Side-chain changes in a minibinder against Paracoccus CopZ

The target was the copper resistance protein CopZ from Paracoccus: MGRALALVLLLLTGCREEQTQVVDPLPLTGAALQQVGPKAQVHLKGLEGAPLFFAQVRDAVAYSRHPDASHPVLAIWVSDMGATGATWEKPGAMNWIHAGAAHYVVGSSRRGGSGKPELVPFAQEAAARDFAAAQGGVVMDLVTIPDSAVDGAGE

The starting binder had 89 residues: MKEAYEIVHDVEKEIAEKYPEVLDADDEFGNLIFPNIANKAYRLIKQNPDVTLEEVLERIKAKGLTEDQLEVLRELHERLREVYLEEKR

Structure prediction before any mutation:
């Protein structure tokens, strides 16, 4: 009884963020986000102002397929790797496009900072096809990317 | 009516077009700090339109920003405030 009561009080205190203090659930100093390859943001309903940032697009896609039921996914931004000046080492600061509107190269020779195969998003289908011709892989829409392409995300 | 994340994205793009060198010089700033501050600032502005950038930066524990980065964030903050007040009409 006493242990359970203490745990409940700590959990309630620890789980409830102070209403006058905005606590960002993602660290602002994300060494993983400095890694190579395209990035992603997941915006959550009910957590306005606190998107989840992912260093790997594959991880954001995996998240979107099993989201926290308390906070449905509202939108996902991914890096357009076809944007002017975008490179694997520097995707660019404002190359964000809607994940559902992007064309993805799946199975290319490119690996993200985790060392795993990466999904490569493009705003333009022609750019995705050019990338696939040079680096391998198949152009897919978001909904057709197989789970096997994102299995083991976040390991 | 646009969602908050769309409004913030449009303002981010506007500001980034004015200061591409500042955002591109530091990948952590351009890809993480700038968009995080933009989203957080907009939320705080909706709660209190008089919130200052300094108050926003303190709440998110942002440190180590250069003067060029702070100038970009000042313009971002002011534009987010202006857009919020226009949307409120």
């Amino acid at each position: 009884m006493g242990r359970a009561l203490a745990l409940v009080l700590l959990l309630l205190t620890g789980c409830r963020e102070e209403q006058t203090q905005v606590v960002d659930p993602l660290p602002l100093t994300g060494a993983a986000l400095q890694q190579v390859g395209p990035k992603a943001q997941v915006h959550l309903k009910g957590l306005e102002g606190a998107p989840l940032f992912f260093a790997q697009v594959r991880d954001a896609v995996a998240y979107s397929r099993h989201p926290d039921a308390s906070h449905p996914v509202l939108a996902i931004w991914v890096s357009d790797m076809g944007a002017t000046g975008a490179t694997w080492e520097k995707p660019g600061a404002m190359n964000w496009i809607h994940a559902g509107a992007a064309h993805y190269v799946v199975g290319s020779s490119r690996r993200g900072g985790s060392g795993k195969p990466e999904l490569v998003p493009f705003a333009q289908e022609a750019a995705a096809r050019d990338f696939a011709a040079a680096q391998g892989g198949v152009v897919m829409d978001l909904v057709t990317i197989p789970d096997s392409a994102v299995d083991g995300a976040g390991e | 009516m646009k969602e908050a994340y769309e409004i913030v994205h449009d303002v981010e793009k506007e500001i980034a077009e004015k200061y591409p060198e500042v955002l591109d010089a530091d990948d952590e700033f351009g890809n993480l700090i700038f968009p995080n501050i933009a989203n957080k600032a907009y939320r705080l502005i909706k709660q209190n339109p008089d919130v200052t950038l300094e108050e926003v930066l303190e709440r998110i524990k942002a440190k180590g920003l250069t003067e060029d980065q702070l100038e970009v964030l000042r313009e971002l903050h002011e534009r987010l405030r202006e857009v919020y007040l226009e949307e409120k009409r």

The site combined strands bearing the target's His43, Phe53, Trp77 and Trp96 with loops around its Gly49 and Ala93. On binder helix 1, Tyr5 lay against target His43, Leu74, Ala75 and Trp77. On helix 3, Leu32, Pro35 and Asn36 gathered around target Phe53. All structures and binding outcomes here were computed, with nothing measured at the bench. Each mutant was compared with its parent, the best design up to that point.

N31I/P35T ranked about the same as the starting design. Binder Ile31 settled against target Gly92 and Trp96, which asparagine had only grazed, while Thr35 kept proline's contact with target Phe53. The closer packing brought no net predicted benefit, and the parent stayed.

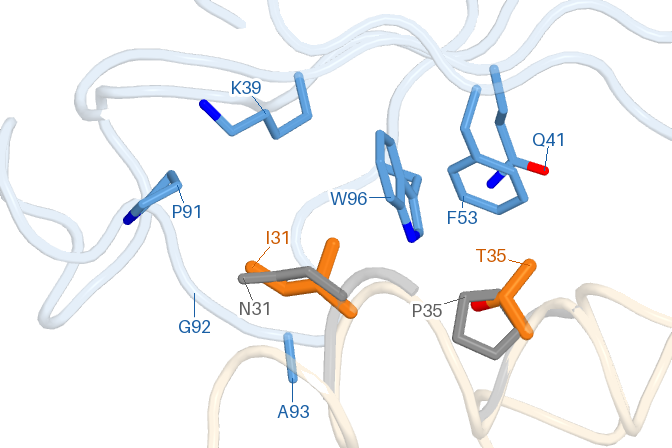
N31I/P35T beside target Phe53, Gly92 and Trp96, with old side chains gray, new ones orange and target residues blue. Only one of the repeated predictions is pictured each time, with dashes for its possible hydrogen bonds; the text goes by what most predictions agree on, which may be fewer bonds.

Y5I/K13L was predicted to bind far worse, and the binder could not be placed reliably. Its Lys13 had only brushed target Met94, so losing the broad ring of Tyr5 seemed the likelier cause, though the two changes were not separated.

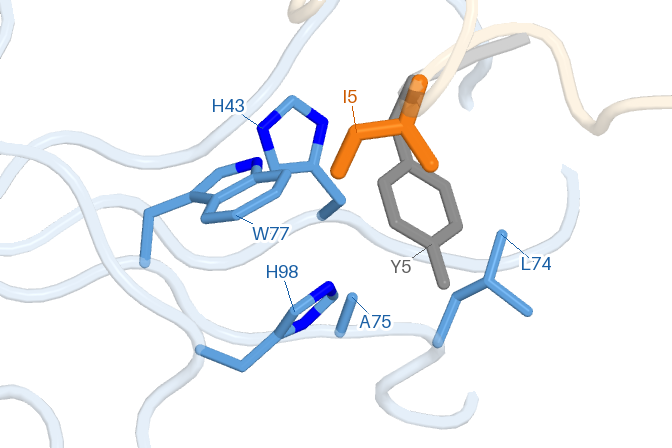
Y5I laid onto the parent's pose, near target His43, Leu74, Ala75 and Trp77.

H9D/R43F also ranked far worse, with no dependable structure. Binder His9 had rested on target Trp77 and Trp96, and Arg43 had hydrogen bonded to the backbone of target Glu48. Aspartate may have suited the tryptophans poorly, and a phenylalanine side chain could not donate that bond.

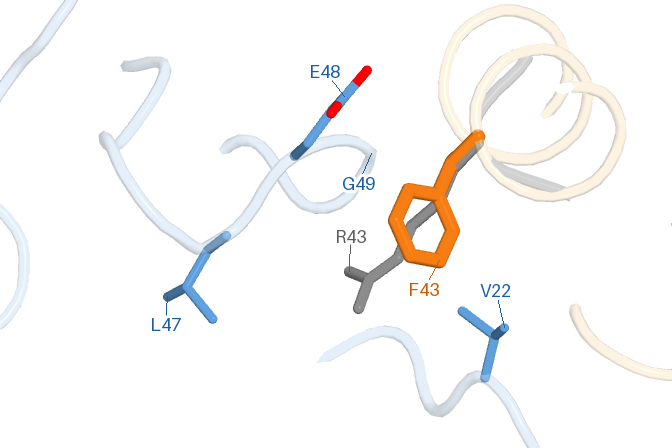
R43F superimposed on the parent's pose, beside target Glu48 and Gly49.

K13I/L32I/R59K was expected to be a much weaker binder, and its placement was uncertain. Of the three original residues, only Leu32 had substantial contacts, with target Leu28, Leu33 and Phe53. Isoleucine, branching nearer the backbone, perhaps fitted this hydrophobic patch less well.

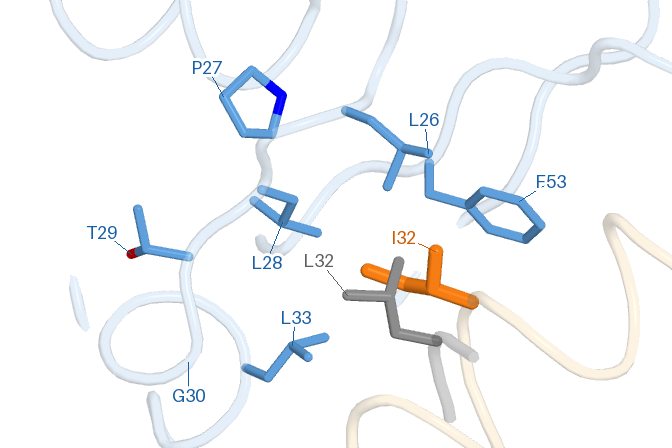
L32I among target Leu28, Leu33 and Phe53.

E28N/N31M was predicted to bind better and became the parent. Binder Met31 reached target Leu33, Lys39, Gly92, Ala93 and Trp96, whereas position 28 stayed peripheral. A flexible, nonpolar chain filling space that asparagine had left open probably outweighed losses elsewhere, including binder Arg43's hydrogen bond, although E28N may have contributed.

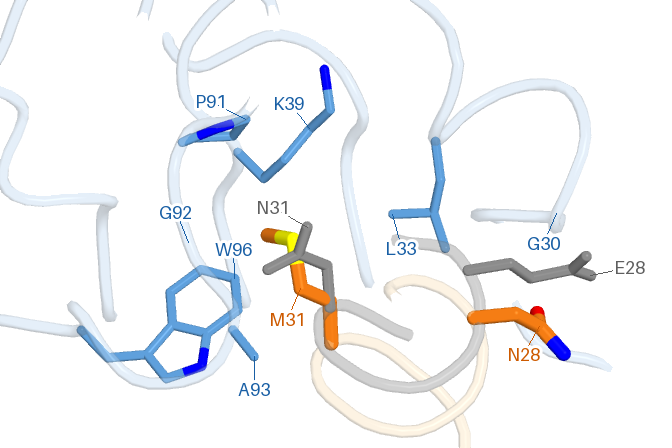
E28N/N31M with target Leu33, Lys39, Gly92, Ala93 and Trp96.

Y5V/K13Y was expected to reduce affinity. Binder Val5 still touched target His43 and Ala75 but no longer Leu74 or Trp77. Tyr13 gained packing against target Met94, apparently too little to compensate.

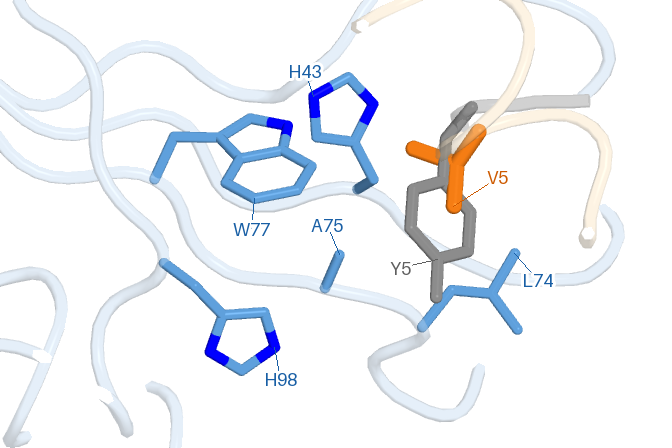
Y5V facing target His43, Leu74, Ala75 and Trp77.

Y5G/N39F/R43I ranked far worse and gave no trustworthy pose. Glycine removed the side chain at binder position 5 and may have loosened the helix. The other changes put hydrophobic groups where polar ones had met the target's Gly49 loop, so any of the three could have mattered.

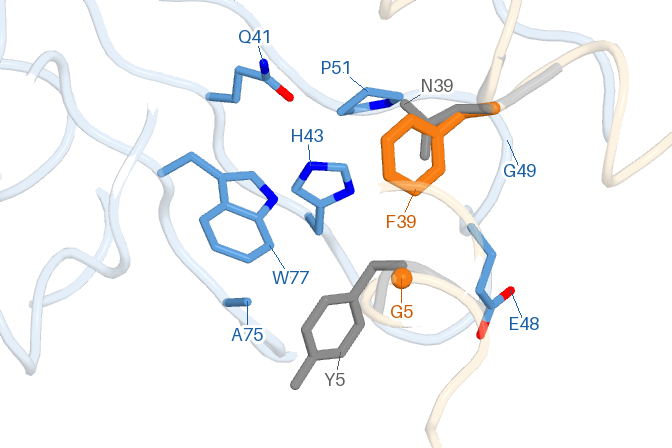
N39F and Y5G overlaid on the parent's pose, with target His43, Gly49, Pro51 and Trp77.

V8A/L32V/R43Y was predicted to bind worse. Shortening binder Leu32 kept target Leu33 in reach but gave up Leu26 and Phe53, the most visible explanation. Tyr43 lay against target Glu48 and Gly49, and binder position 8 had no lasting contact either way.

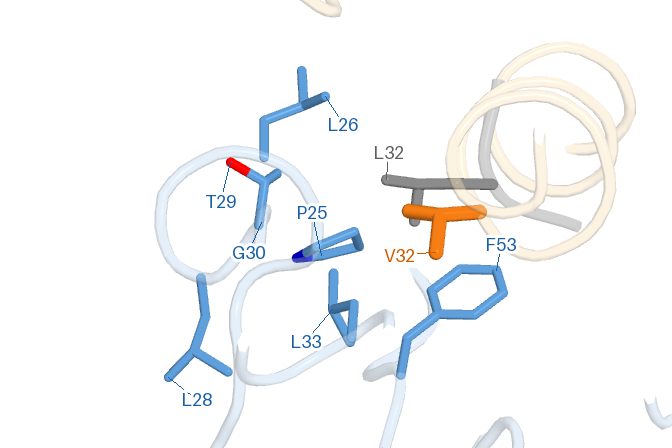
L32V near target Leu26, Leu33 and Phe53.

With E12I/A16V/L32A, expected affinity fell sharply, and no reliable complex emerged. Alanine at binder position 32 was probably too short to cover target Phe53, though the branched residues introduced near target Met94 could also have interfered.

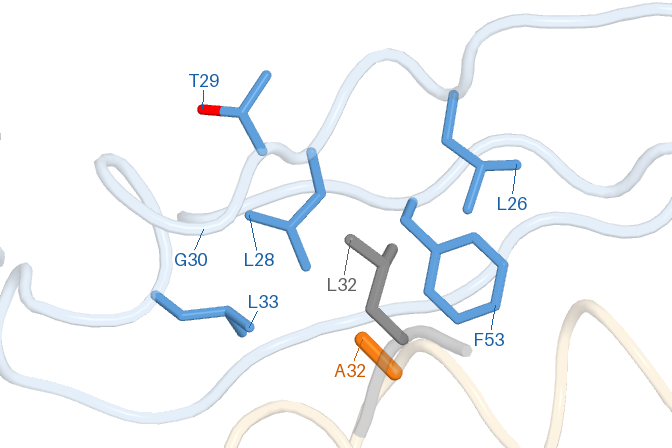
L32A placed on the parent's pose, near target Leu26, Leu33 and Phe53.

L32V/P35F ranked far worse. Binder Val32 again lost target Phe53, while Phe35 touched both that ring and target Trp96. The added aromatic contact did not rescue the mutant, and replacing proline may have altered the local backbone.

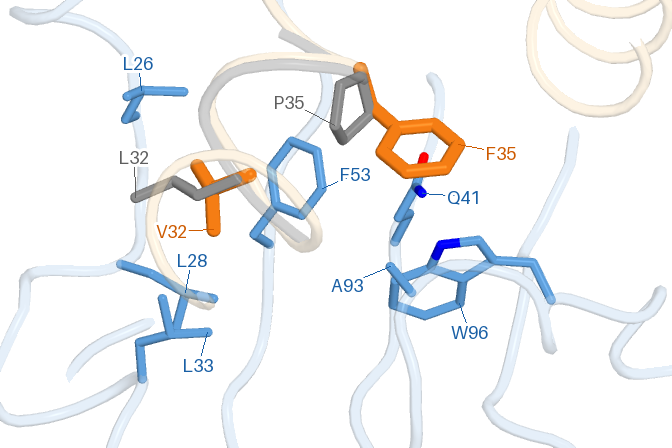
L32V/P35F with target Leu28, Leu33, Phe53 and Trp96.

E12V/N39T was predicted to bind far worse. The binder shifted, its Thr39 leaving target Gly49 and Pro51 to hydrogen bond with target His43, and its Val12 meeting target Trp77. Binder Tyr5 lost both His43 and Trp77 on the target, suggesting that the new contacts displaced a better arrangement.

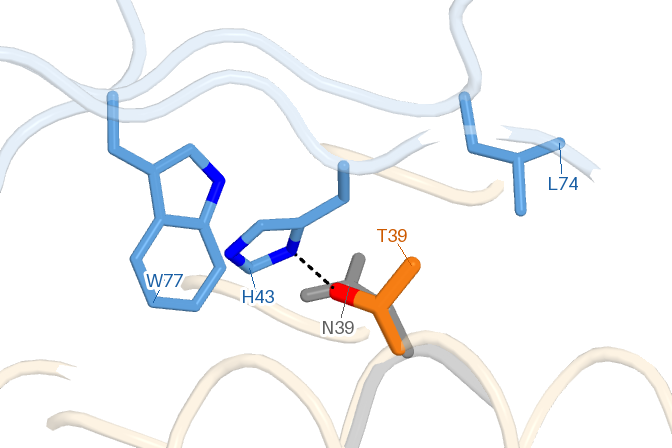
N39T near target His43, Leu74 and Trp77, with the parent laid onto the new pose.

D27E/R43Y was expected to enhance affinity, and both changes were carried forward. Binder Asp27's salt bridge to target Lys90 gave way to glancing contacts, and Tyr43 rested on target Gly49 as arginine had. Elsewhere, binder His9 and Leu23 regained target Trp96 and Ala93, respectively. The binder may have seated better overall, since the changed residues' own contacts did not explain the gain.

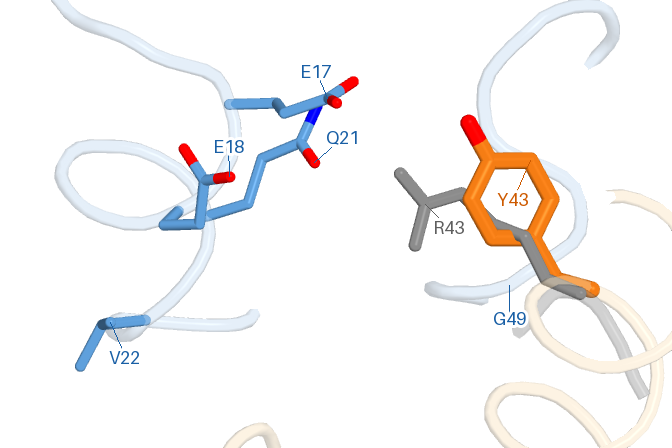
R43Y beside target Gln21, Val22 and Gly49.

M31D/Y43W ranked far below this new parent. Binder Trp43 kept the contact with target Gly49, but Asp31 only skimmed the pocket around target Gly92, Ala93 and Trp96 that methionine had filled. Lost packing and the cost of stripping water from a carboxylate were plausible causes.

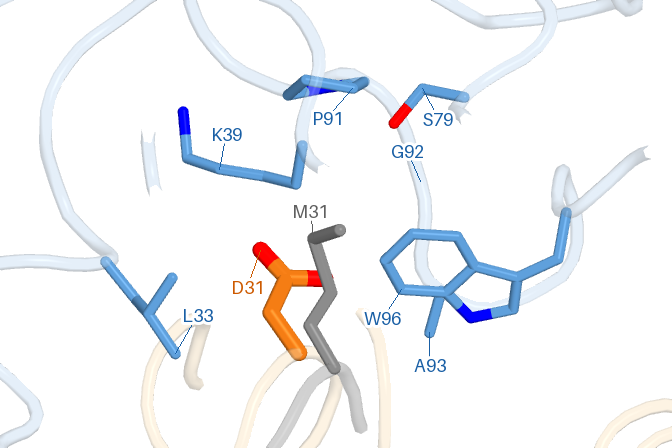
M31D among target Lys39, Pro91, Gly92, Ala93 and Trp96.

Y5D/E27K/L32F left predicted binding about unchanged and was not kept. Binder Asp5 held on to target His43 and hydrogen bonded to Trp77, while Phe32 covered target Leu33 and Phe53. Binder Lys27 bonded to the target backbone at Gln35 and Glu89 but sat near the like-charged target Lys39. Gains and losses may have cancelled.

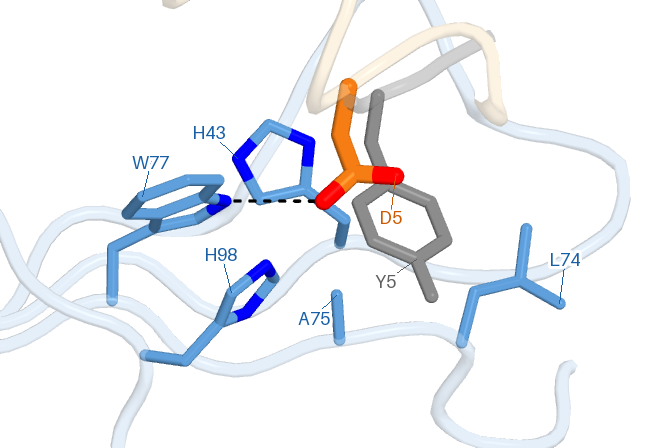
Y5D with target His43, Leu74, Ala75 and Trp77.

Y5L/K40R/R59L was expected to be a far weaker binder. Leu5 retained target His43 and Leu74 but lost Ala75 and Trp77, and binder Tyr43 came off target Gly49. Binder position 40 remained marginal and 59 made no steady contact. Unlike aspartate, leucine offered target Trp77 no hydrogen bond in place of the ring, which may have contributed.

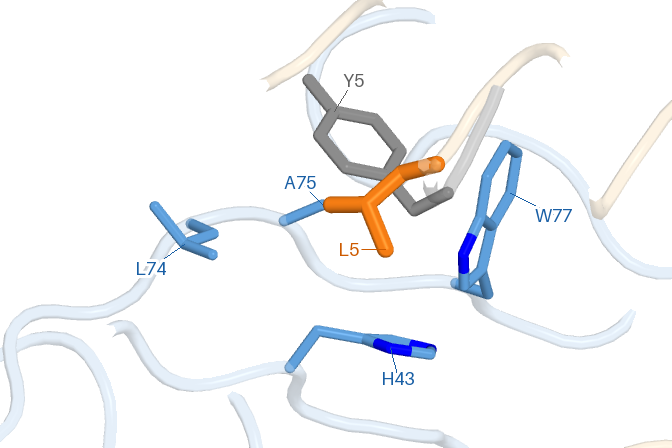
Y5L beside target His43, Leu74, Ala75 and Trp77.

L23M/D24E/K88R ranked better and became the parent. Where binder Asp24 had made no lasting contact, the longer Glu24 lay against target Ala93 and hydrogen bonded to its backbone. Binder position 23 switched from target Ala93 to Met94, and Arg88 stayed out of the interface. A closer grip on this target loop was the likely benefit.

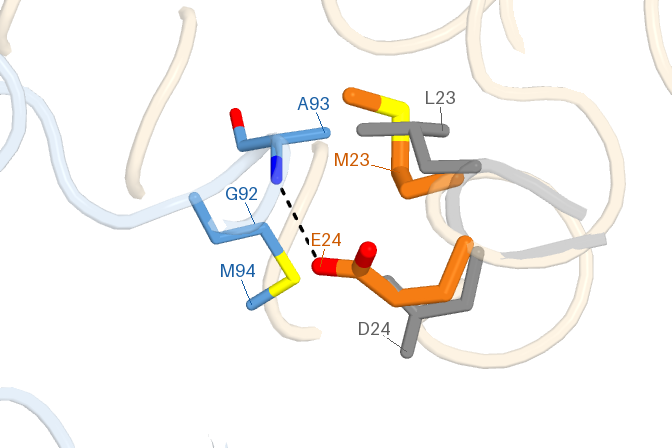
L23M/D24E along target Gly92, Ala93 and Met94.

A16R/M31K/P35A was predicted to bind far worse, leaving the binder's position unresolved. It put charges where binder Ala16 had met target Met94 and where Met31 had packed beside target Lys39, and it removed the proline lying on target Phe53. Crowding, repulsion or lost packing could each have been responsible.

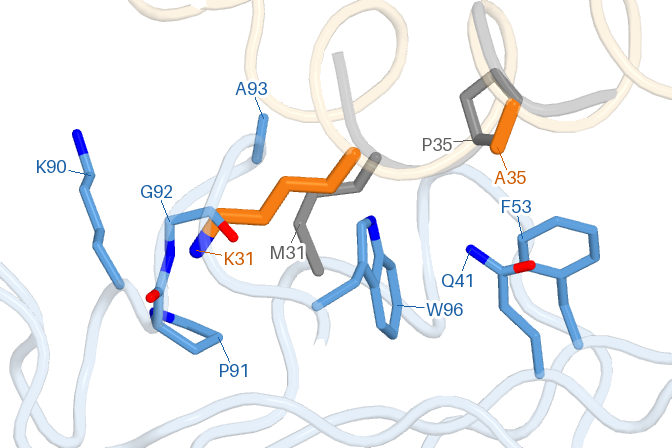
M31K and P35A mapped onto the parent's pose, with target Phe53, Gly92, Ala93 and Trp96.

The best design carried L23M/D24E/D27E/E28N/N31M/R43Y/K88R and ranked far better than the start, with a confidently predicted interface: MKEAYEIVHDVEKEIAEKYPEVMEADENFGMLIFPNIANKAYYLIKQNPDVTLEEVLERIKAKGLTEDQLEVLRELHERLREVYLEERR

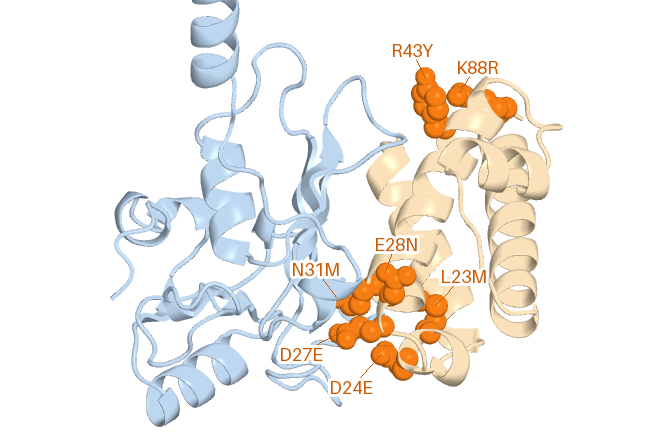
The final complex, with the target pale blue, the binder pale orange and side chains that differ from the start as orange spheres.

Overall, the predictions favored a long, uncharged side chain, here methionine, at binder position 31, filling the space between target Leu33, Lys39, Trp96 and the Gly92 loop. They favored keeping target Phe53 covered with binder Leu32, Pro35 and Asn36, although phenylalanine at 32 and threonine at 35 were each tolerated in one combination. At binder position 5, reaching target Trp77 appeared to matter, through tyrosine's ring or possibly a hydrogen bond. Around this core, the preferred binder had His9 against the target tryptophans, Ala16, Met23 and Glu24 along target Ala93 and Met94, and Asn39 and Tyr43 at target Gly49.

The predictions argued against charge at binder position 31, small or beta-branched residues at 32, and glycine or aliphatic residues at 5. Because every mutant combined several changes, these preferences remained inferences, best supported where the pattern recurred.